# Side-chain swaps in a minibinder against a Spongiibacter DUF4440 protein

The starting design is a 90-residue minibinder that sets its strands and C-terminal tail against a DUF4440 domain-containing protein from Spongiibacter.

Target sequence: METLLAERDIQQQLIRFARAMDARDWAAMAAILSDDAVADFGLGPVVGRDEVVASIRPYLEACGPSQHLLGNFLIEVRGDSAYSETYVADLHLSKDPASELSFRTLGNYSDRWVRRDGVWLLCSRHKDNRATVGSMDVFSR

Starting design: MKVKAMKMKIGPYDALIFEDEDGNLLGVKVDEVDEKIIEQFEDGKFYPGEIEDAEDPDYYRIRVVIDEEEGEEVEFEVPKEAVKNVQLLV

Predicted starting complex, target first:
């Protein structure tokens, strides 16, 4: 059934985005975003594929290893549109391997998707952190 | 409330970001703050500070230590409605 295939494809795109973050693969990340993608960090909309990547990239380049584990997927498909809720357990370590600094969240992605030319693209993302542990010092220079 | 302050760009927005002791993030766009104060912040550097209620109940009073060795501080007020919860997408 096409709905089940869409759910599978969207879940794969969620996984690819998380893996792109951890691999610092900005081209792979950009390929998952629609050209008109929107994200909101709380200060207003960040609009456009390149602007969304630019809003993430400096933090991940500033810290050391990271890992974004996803789970508890809820995916609702309606034609060429979809909505998903995904838990993320992300961990970020300092670039200094001797540092005990870390940053992690009990997070949730609320995402909207659009299918264009047979490909499901992320067109909206909101992250809600149910809890944050550690410090954003891992992202400082 | 004790915080660490940092000036950073989030997408198209230049902002001051404040991390509290629990790791929660608050942010305000720099256009809410006097440019002469903002110029004292180095990008990407953390500064110790405090956020408290101002005399006007609709404002926060924010104090940030710009130079710990010389004891230099800046103090400013921002509307509470301009201070937002911030969620980094990392």
């Amino acid at each position: 059934m096409e709905t089940l295939l869409a759910e599978r494809d969207i879940q794969q795109q969620l996984i690819r985005f998380a893996r792109a973050m951890d691999a610092r693969d900005w081209a792979a990340m950009a390929a998952i975003l629609s050209d008109d993608a929107v994200a909101d960090f709380g200060l207003g909309p960040v609009v456009g594929r390149d602007e969304v990547v630019a809003s993430i990239r400096p933090y991940l380049e500033a810290c050391g290893p990271s890992q974004h584990l996803l789970g508890n997927f809820l995916i609702e498909v309606r034609g060429d549109s979809a909505y998903s809720e995904t838990y993320v357990a992300d961990l970020h370590l300092s670039k200094d391997p001797a540092s005990e600094l870390s940053f992690r969240t009990l997070g949730n992605y609320s995402d909207r998707w659009v299918r264009r030319d047979g490909v499901w693209l992320l067109c909206s993302r909101h992250k809600d952190n149910r809890a944050t542990v550690g410090s954003m010092d891992v992202f400082s220079r | 409330m004790k915080v660490k302050a940092m000036k950073m760009k989030i997408g198209p927005y230049d902002a001051l970001i404040f991390e509290d002791e629990d790791g929660n993030l608050l942010g305000v766009k720099v256009d809410e703050v006097d440019e002469k104060i903002i110029e004292q912040f180095e990008d990407g550097k953390f500064y110790p500070g405090e956020i408290e209620d101002a005399e006007d109940p609709d404002y926060y009073r924010i104090r940030v230590v710009i130079d710990e060795e010389e004891g230099e501080e800046v103090e400013f007020e921002v509307p509470k409605e301009a201070v937002k919860n911030v969620q980094l997408l990392v």

The binder's strands cover two target patches, around Phe41 and Leu43 and around Met136, while its tail reaches toward target Tyr59, His92 and Lys127. All structures and binding outcomes here are computed, and none has been tested by experiment. Each mutant is compared with the template, the best design so far. Swapped residues always belong to the binder, and the residues they contact belong to the target.

1. The first mutant has serine in place of Ile10, isoleucine in place of Glu19 and phenylalanine in place of Leu89. Ile10 and Leu89 both touch target Phe41, and Glu19 hydrogen-bonds to Ser135 and the Met136 backbone. With these swaps included, the binder is predicted to underperform the template. Ser10 only grazes the target, Ile19 loses the hydrogen bonds, and Phe89 lies against Tyr59 instead. Poorer coverage of Phe41 may contribute.

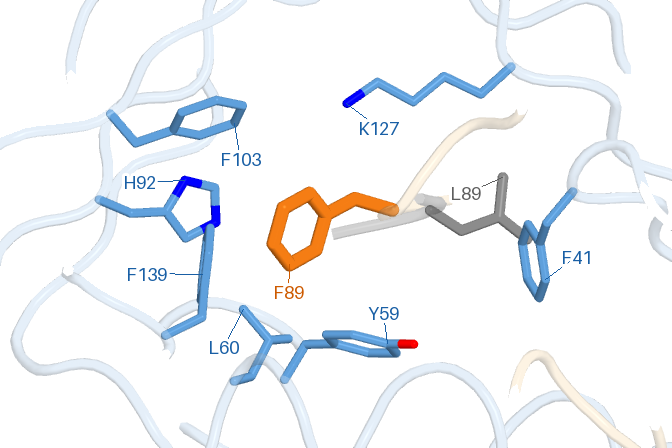
Phenylalanine (orange) in place of Leu89 (gray), with target residues including Phe41, Tyr59 and Lys127 in blue. In every panel, a dashed line is a polar contact in that particular model; only those that persist from model to model count as bonds in the text.

2. Leucine goes in place of Phe46, a loop residue resting on target Met136, Asp137 and Ser140, and asparagine in place of Gln87, whose backbone pairs with that of Phe41. Once both are introduced, the predicted binding becomes far tighter, and this mutant becomes the template. Those contacts persist, Asn87 also touches Asp128, and binder Gly44 gains a backbone hydrogen bond with target Arg141. The smaller side chains may allow a closer fit, though neither swap is tested alone.

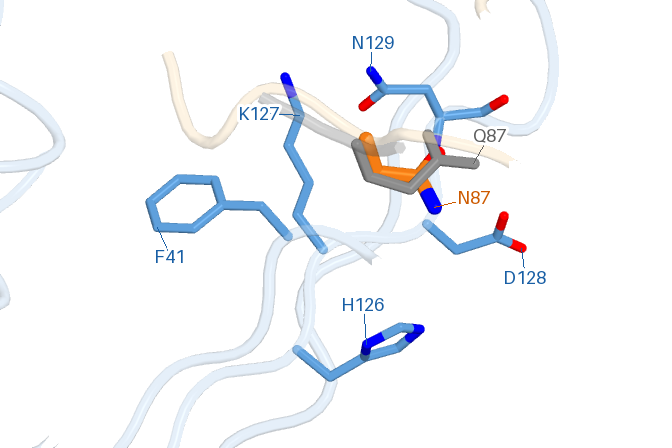
Asparagine in place of Gln87, with target Phe41, Lys127, Asp128 and Asn129.

3. This mutant has valine in place of Ile10 and leucine in place of Val86, both at target Leu43, plus isoleucine in place of the terminal Val90, which touches Tyr59, Leu60, His92 and Phe139. The computed effect on binding is favorable, and all three swaps carry forward. Val10 keeps its partners, Leu86 adds Gly42, and Ile90 reaches Ile56 while its backbone bonds to His68 and His92. The new shapes plausibly fit these largely nonpolar surfaces better.

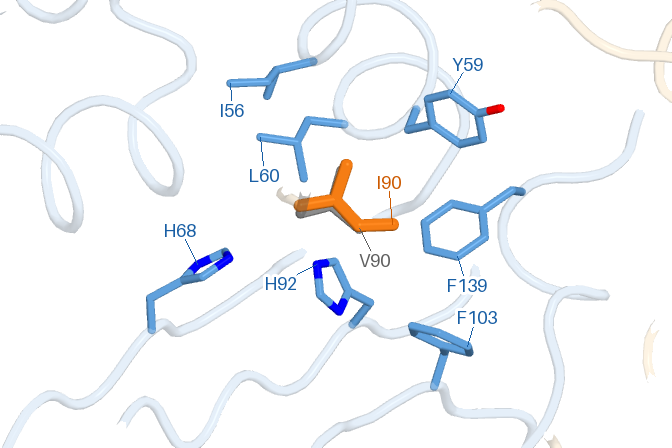
Isoleucine in place of Val90, with target Ile56, Tyr59, His68, His92 and Phe139.

4. Isoleucine goes in place of Met6, which lies on target Met136 and Ser140, and valine in place of Asp43, whose backbone bonds to Arg141. The pair lowers predicted affinity. Ile6 retains only Ser140, and Val43 loses the bond. A branched side chain at position 6 may lack methionine's reach toward Met136.

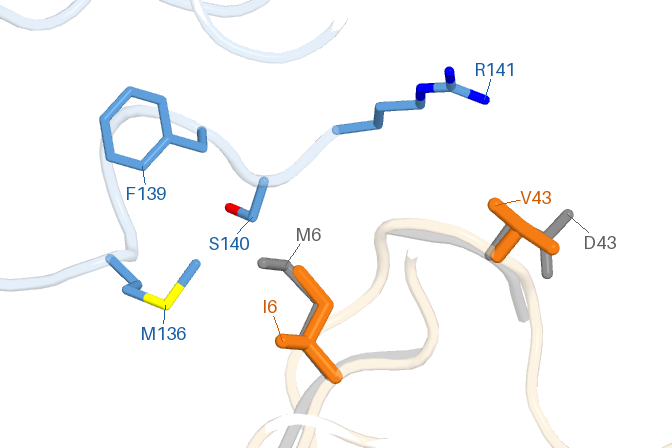
Isoleucine in place of Met6 and valine in place of Asp43, with target Met136, Ser140 and Arg141.

5. The swaps are alanine in place of Gly27, a strand residue grazing target Leu43, and histidine in place of Leu46, which sits on Met136. The modelled outcome for target engagement is a large loss. Ala27 meets Leu43, while His46 hydrogen-bonds to Asp137 and Ser140 but leaves Met136. Polar bonds may be a poor substitute for that hydrophobic contact.

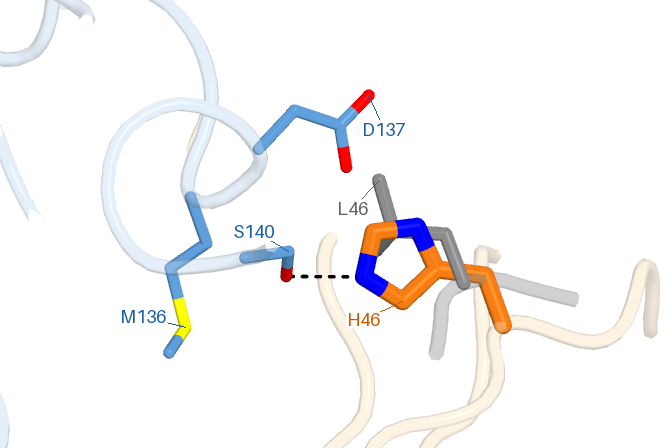
Histidine in place of Leu46, with target Met136, Asp137 and Ser140.

6. The tail takes phenylalanine in place of Leu86, which touches target Gly42 and Leu43, and tyrosine in place of Ile90, nested among Ile56, Tyr59 and Phe139. Carrying both, the binder forms a weaker predicted interaction than the template. Both rings reach Phe41, but the backbone of residue 90 trades His68 and His92 for Lys127. The added bulk probably shifts the tail.

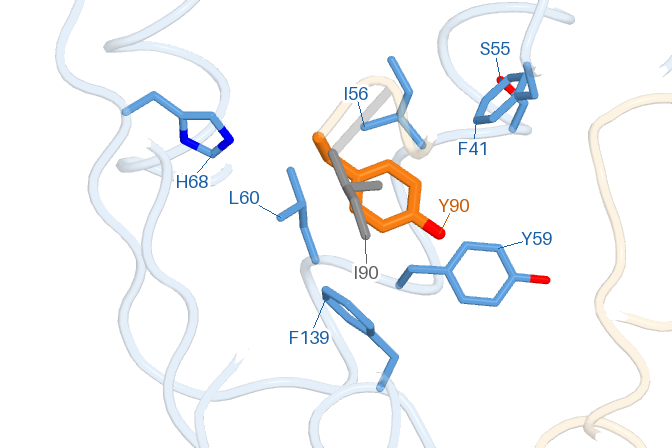
Tyrosine in place of Ile90, with target Phe41, Ile56, Tyr59 and Phe139.

7. Alanine goes in place of Lys4, which bonds to target Ser135 and forms a salt bridge with Asp137, and asparagine in place of Asp43, the backbone partner of Arg141. With these included, binding is expected to track the template closely, and the template stays. Ala4 loses the lysine's interactions and binder Glu19 releases Ser135, while Asn43 keeps the backbone bond. The lost polar links apparently add little.

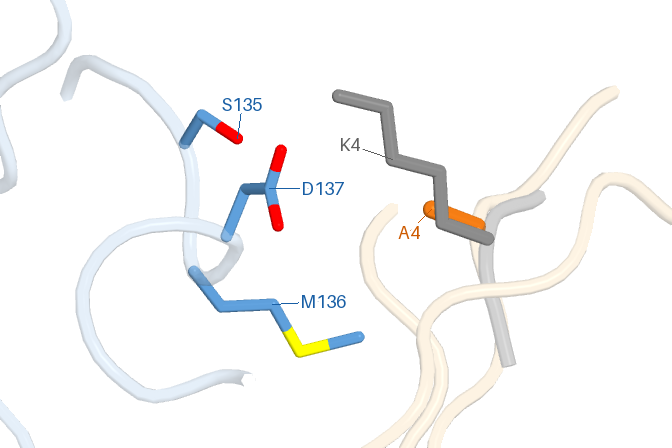
Alanine in place of Lys4, with target Ser135, Met136 and Asp137.

8. This mutant has valine in place of Ala5, which only brushes target Met136, and glutamine in place of Leu46, which rests against it. Once they are introduced, the design becomes a far weaker binder in the prediction. Val5 makes no lasting contact, and Gln46 only hydrogen-bonds to Asp137. As with histidine, lost nonpolar packing at position 46 is a likely cause.

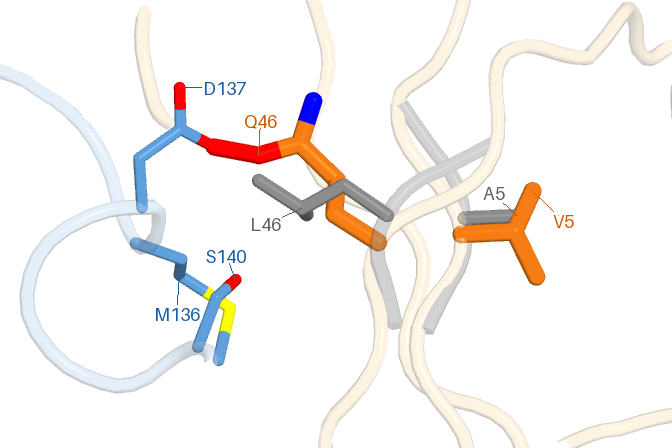
Glutamine in place of Leu46 and valine in place of Ala5, with target Met136, Asp137 and Ser140.

9. The swaps are isoleucine in place of Glu19, arginine in place of Asn87 and lysine in place of Ile90. Glu19 and Asn87 bond to the backbones of target Met136 and Asn129, respectively, and Ile90 touches Ile56. The predicted effect on binding is strongly detrimental. All these interactions disappear, although Arg87 bonds to His126. A charge in the nonpolar site around position 90 may be especially costly.

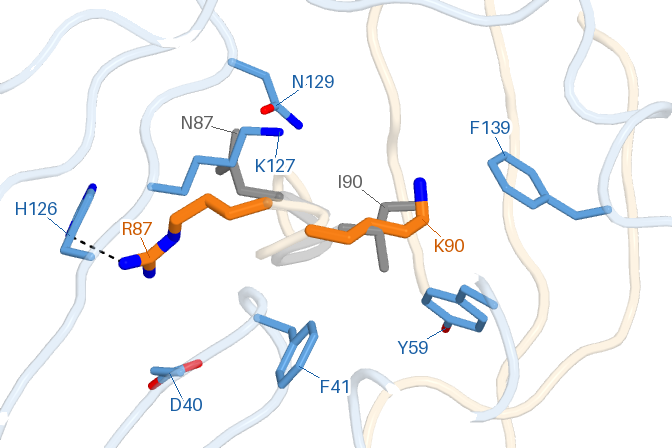
Lysine in place of Ile90 and arginine in place of Asn87, with target Phe41, Tyr59, His126 and Lys127.

10. Tyrosine goes in place of Val28, valine in place of Lys29 and tyrosine in place of Leu46. Val28 skims target Leu43, Lys29 bonds to the Leu43 backbone, and Leu46 covers Met136. Together the swaps sharply lower predicted affinity. The mutant cannot be placed reliably on the target, so contacts cannot explain the loss.

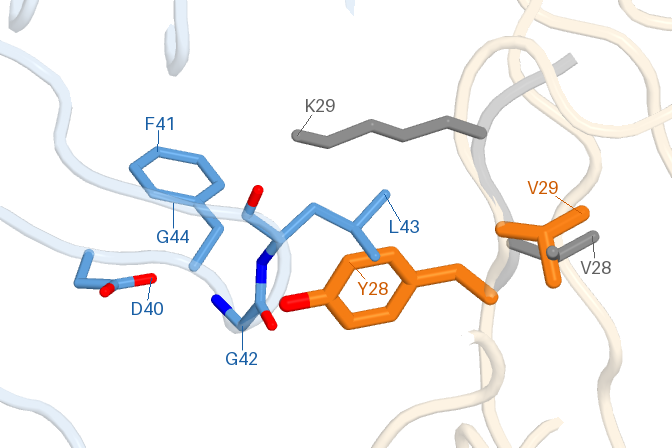
Tyrosine in place of Val28 and valine in place of Lys29, overlaid on the template's pose beside target Phe41, Gly42 and Leu43.

11. This mutant has phenylalanine in place of both Tyr13, which bonds to the backbone of target Pro45, and Leu88, which touches Phe41 and Tyr59. The computed outcome for target engagement is a loss. Phe13 still lies on Leu43 but has no hydroxyl for the bond, and Phe88 keeps only Tyr59. Either change could be responsible.

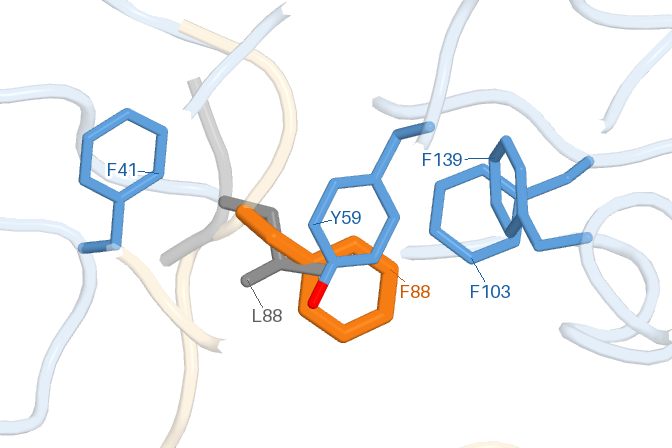
Phenylalanine in place of Leu88, with target Phe41, Tyr59, Phe103 and Phe139.

12. Phenylalanine goes in place of both Gly11 and Tyr13, and proline in place of Ile90. Gly11 lies in a loop grazing target Phe41, Val46 and Ser55, Tyr13 bonds to Pro45, and the Ile90 backbone bonds to His68 and His92. Carrying these swaps, the binder is predicted to interact far more weakly than the template. No dependable bound structure emerges, leaving the cause unresolved.

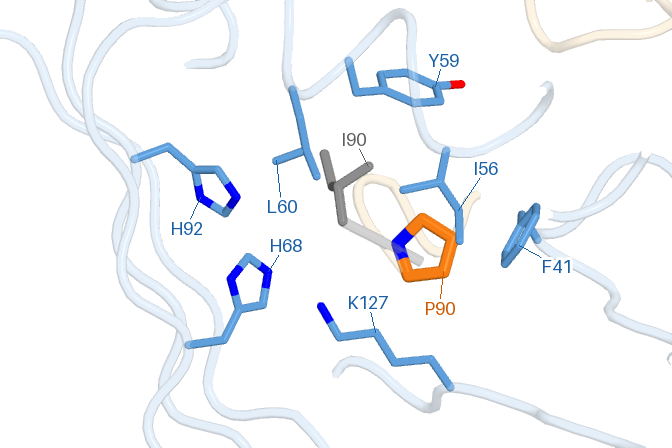
Proline in place of Ile90, with target Ile56, Tyr59, His68 and His92.

13. The swaps are valine in place of Gly23, a strand residue just reaching target Thr132, and proline in place of Asn85, which brushes Phe41 and Gly42. With both included, the mutant is predicted to outbind the template, and it takes over that role. Val23 settles against Thr132 and Gly134, while Pro85 remains peripheral. The gain may come from the added packing, a stiffer tail, or both.

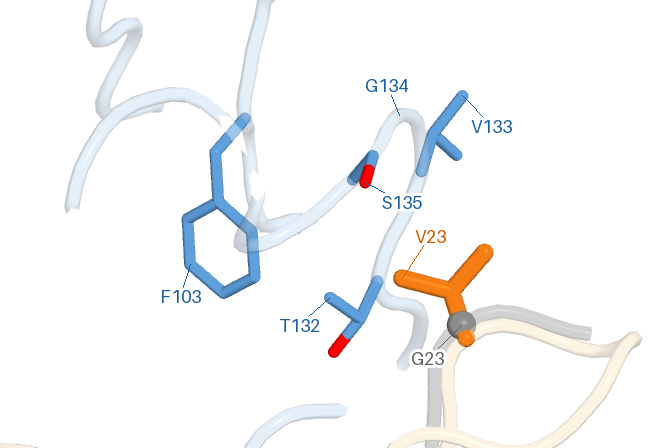
Valine in place of Gly23, with target Thr132, Val133 and Gly134.

14. Glutamate goes in place of Lys9, valine in place of Glu19 and arginine in place of Ile90. The Lys9 backbone bonds to target Tyr59, Glu19 to Ser135 and Met136, and Ile90 lies against Tyr59 and Phe139. Once the swaps are introduced, modelled binding becomes far weaker. Glu9 preserves its bond, but Val19 makes none, and Arg90 leaves Tyr59, Phe139 and both histidines for Phe41 and Lys127. The terminal site again seems ill suited to a long, charged side chain.

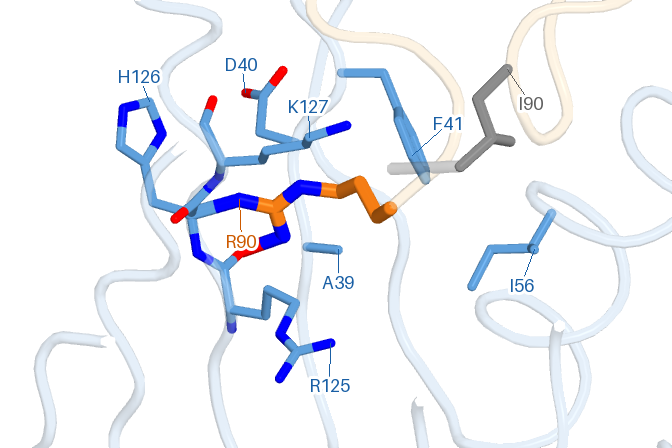
Arginine in place of Ile90, with target Phe41, Ile56 and Lys127.

15. This mutant restores glycine in place of Val23, which touches target Thr132 and Gly134, and valine in place of Ile90, which reaches Ile56. The predicted effect on binding is detrimental. Gly23 only skims Thr132, and Val90 falls short of Ile56. Since binder Pro85 remains, at least one of the two larger side chains appears useful in itself.

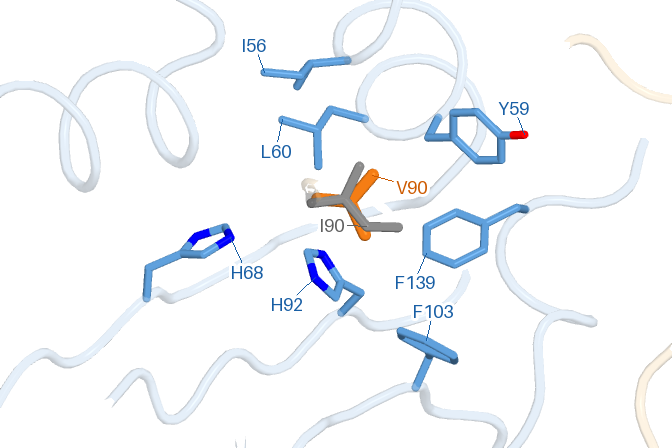
Valine in place of Ile90, with target Ile56, Tyr59, His92 and Phe139.

16. Valine goes in place of Met8, which lies on target Pro58 and Tyr59, and phenylalanine in place of Gly11, which lightly touches Glu51 and Ser55 on the same helical stretch. The pair greatly lowers computed affinity. Val8 loses Pro58, Phe11 presses on Glu51 and Ala54, and binder Lys9 loses its backbone bond to Tyr59. The ring may wedge the loop and adjoining strand away from the target.

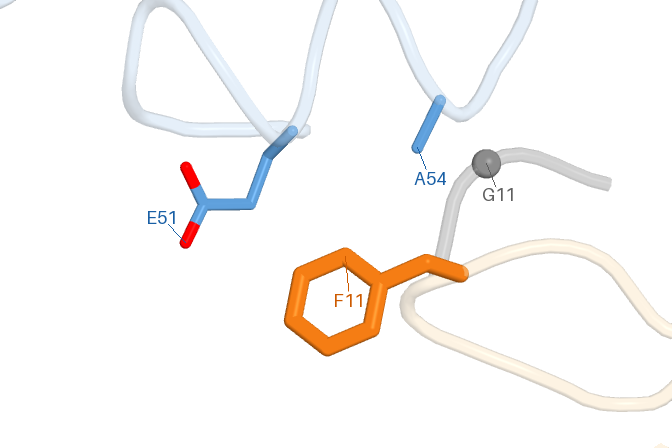
Phenylalanine in place of Gly11 beside target Glu51 and Ala54, with the template overlaid on the mutant's pose.

The best design overall is mutant 13, which combines its own swaps with those of mutants 2 and 3. It is predicted to bind far better than the starting design, and its interface is modelled with confidence.

Final design: MKVKAMKMKVGPYDALIFEDEDVNLLGVKVDEVDEKIIEQFEDGKLYPGEIEDAEDPDYYRIRVVIDEEEGEEVEFEVPKEAVKPLNLLI

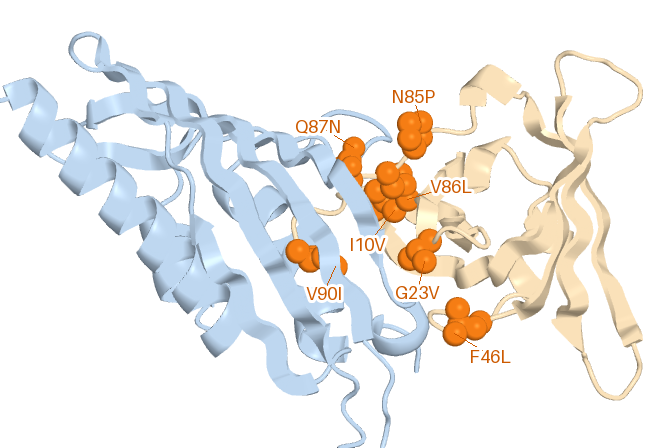
The final complex, with the target pale blue, the binder pale orange and side chains that differ from the start as orange spheres.

Because every mutant combines swaps, preferences at single positions remain inferences. The predictions favor an aliphatic tail, with leucines at binder positions 86, 88 and 89 along target Phe41 to Leu43, and Ile90 among target Ile56, Tyr59 and Phe139. Backbone hydrogen bonds from binder Asn87 and Ile90 appear to secure this tail, and Pro85 may stiffen it. Elsewhere they favor binder Leu46 and Met6 on target Met136, Met8 on Pro58 and Tyr59, Val10 on Phe41 and Leu43, and Val23 on Thr132.

The favored polar side chains, binder Tyr13 and Glu19, bond to the target backbone, whereas the salt bridge from binder Lys4 seems dispensable. On the binder, the predictions disfavor polar or aromatic residues at position 46, charge or proline at 90, aromatic rings in the tail, and bulk at Gly11.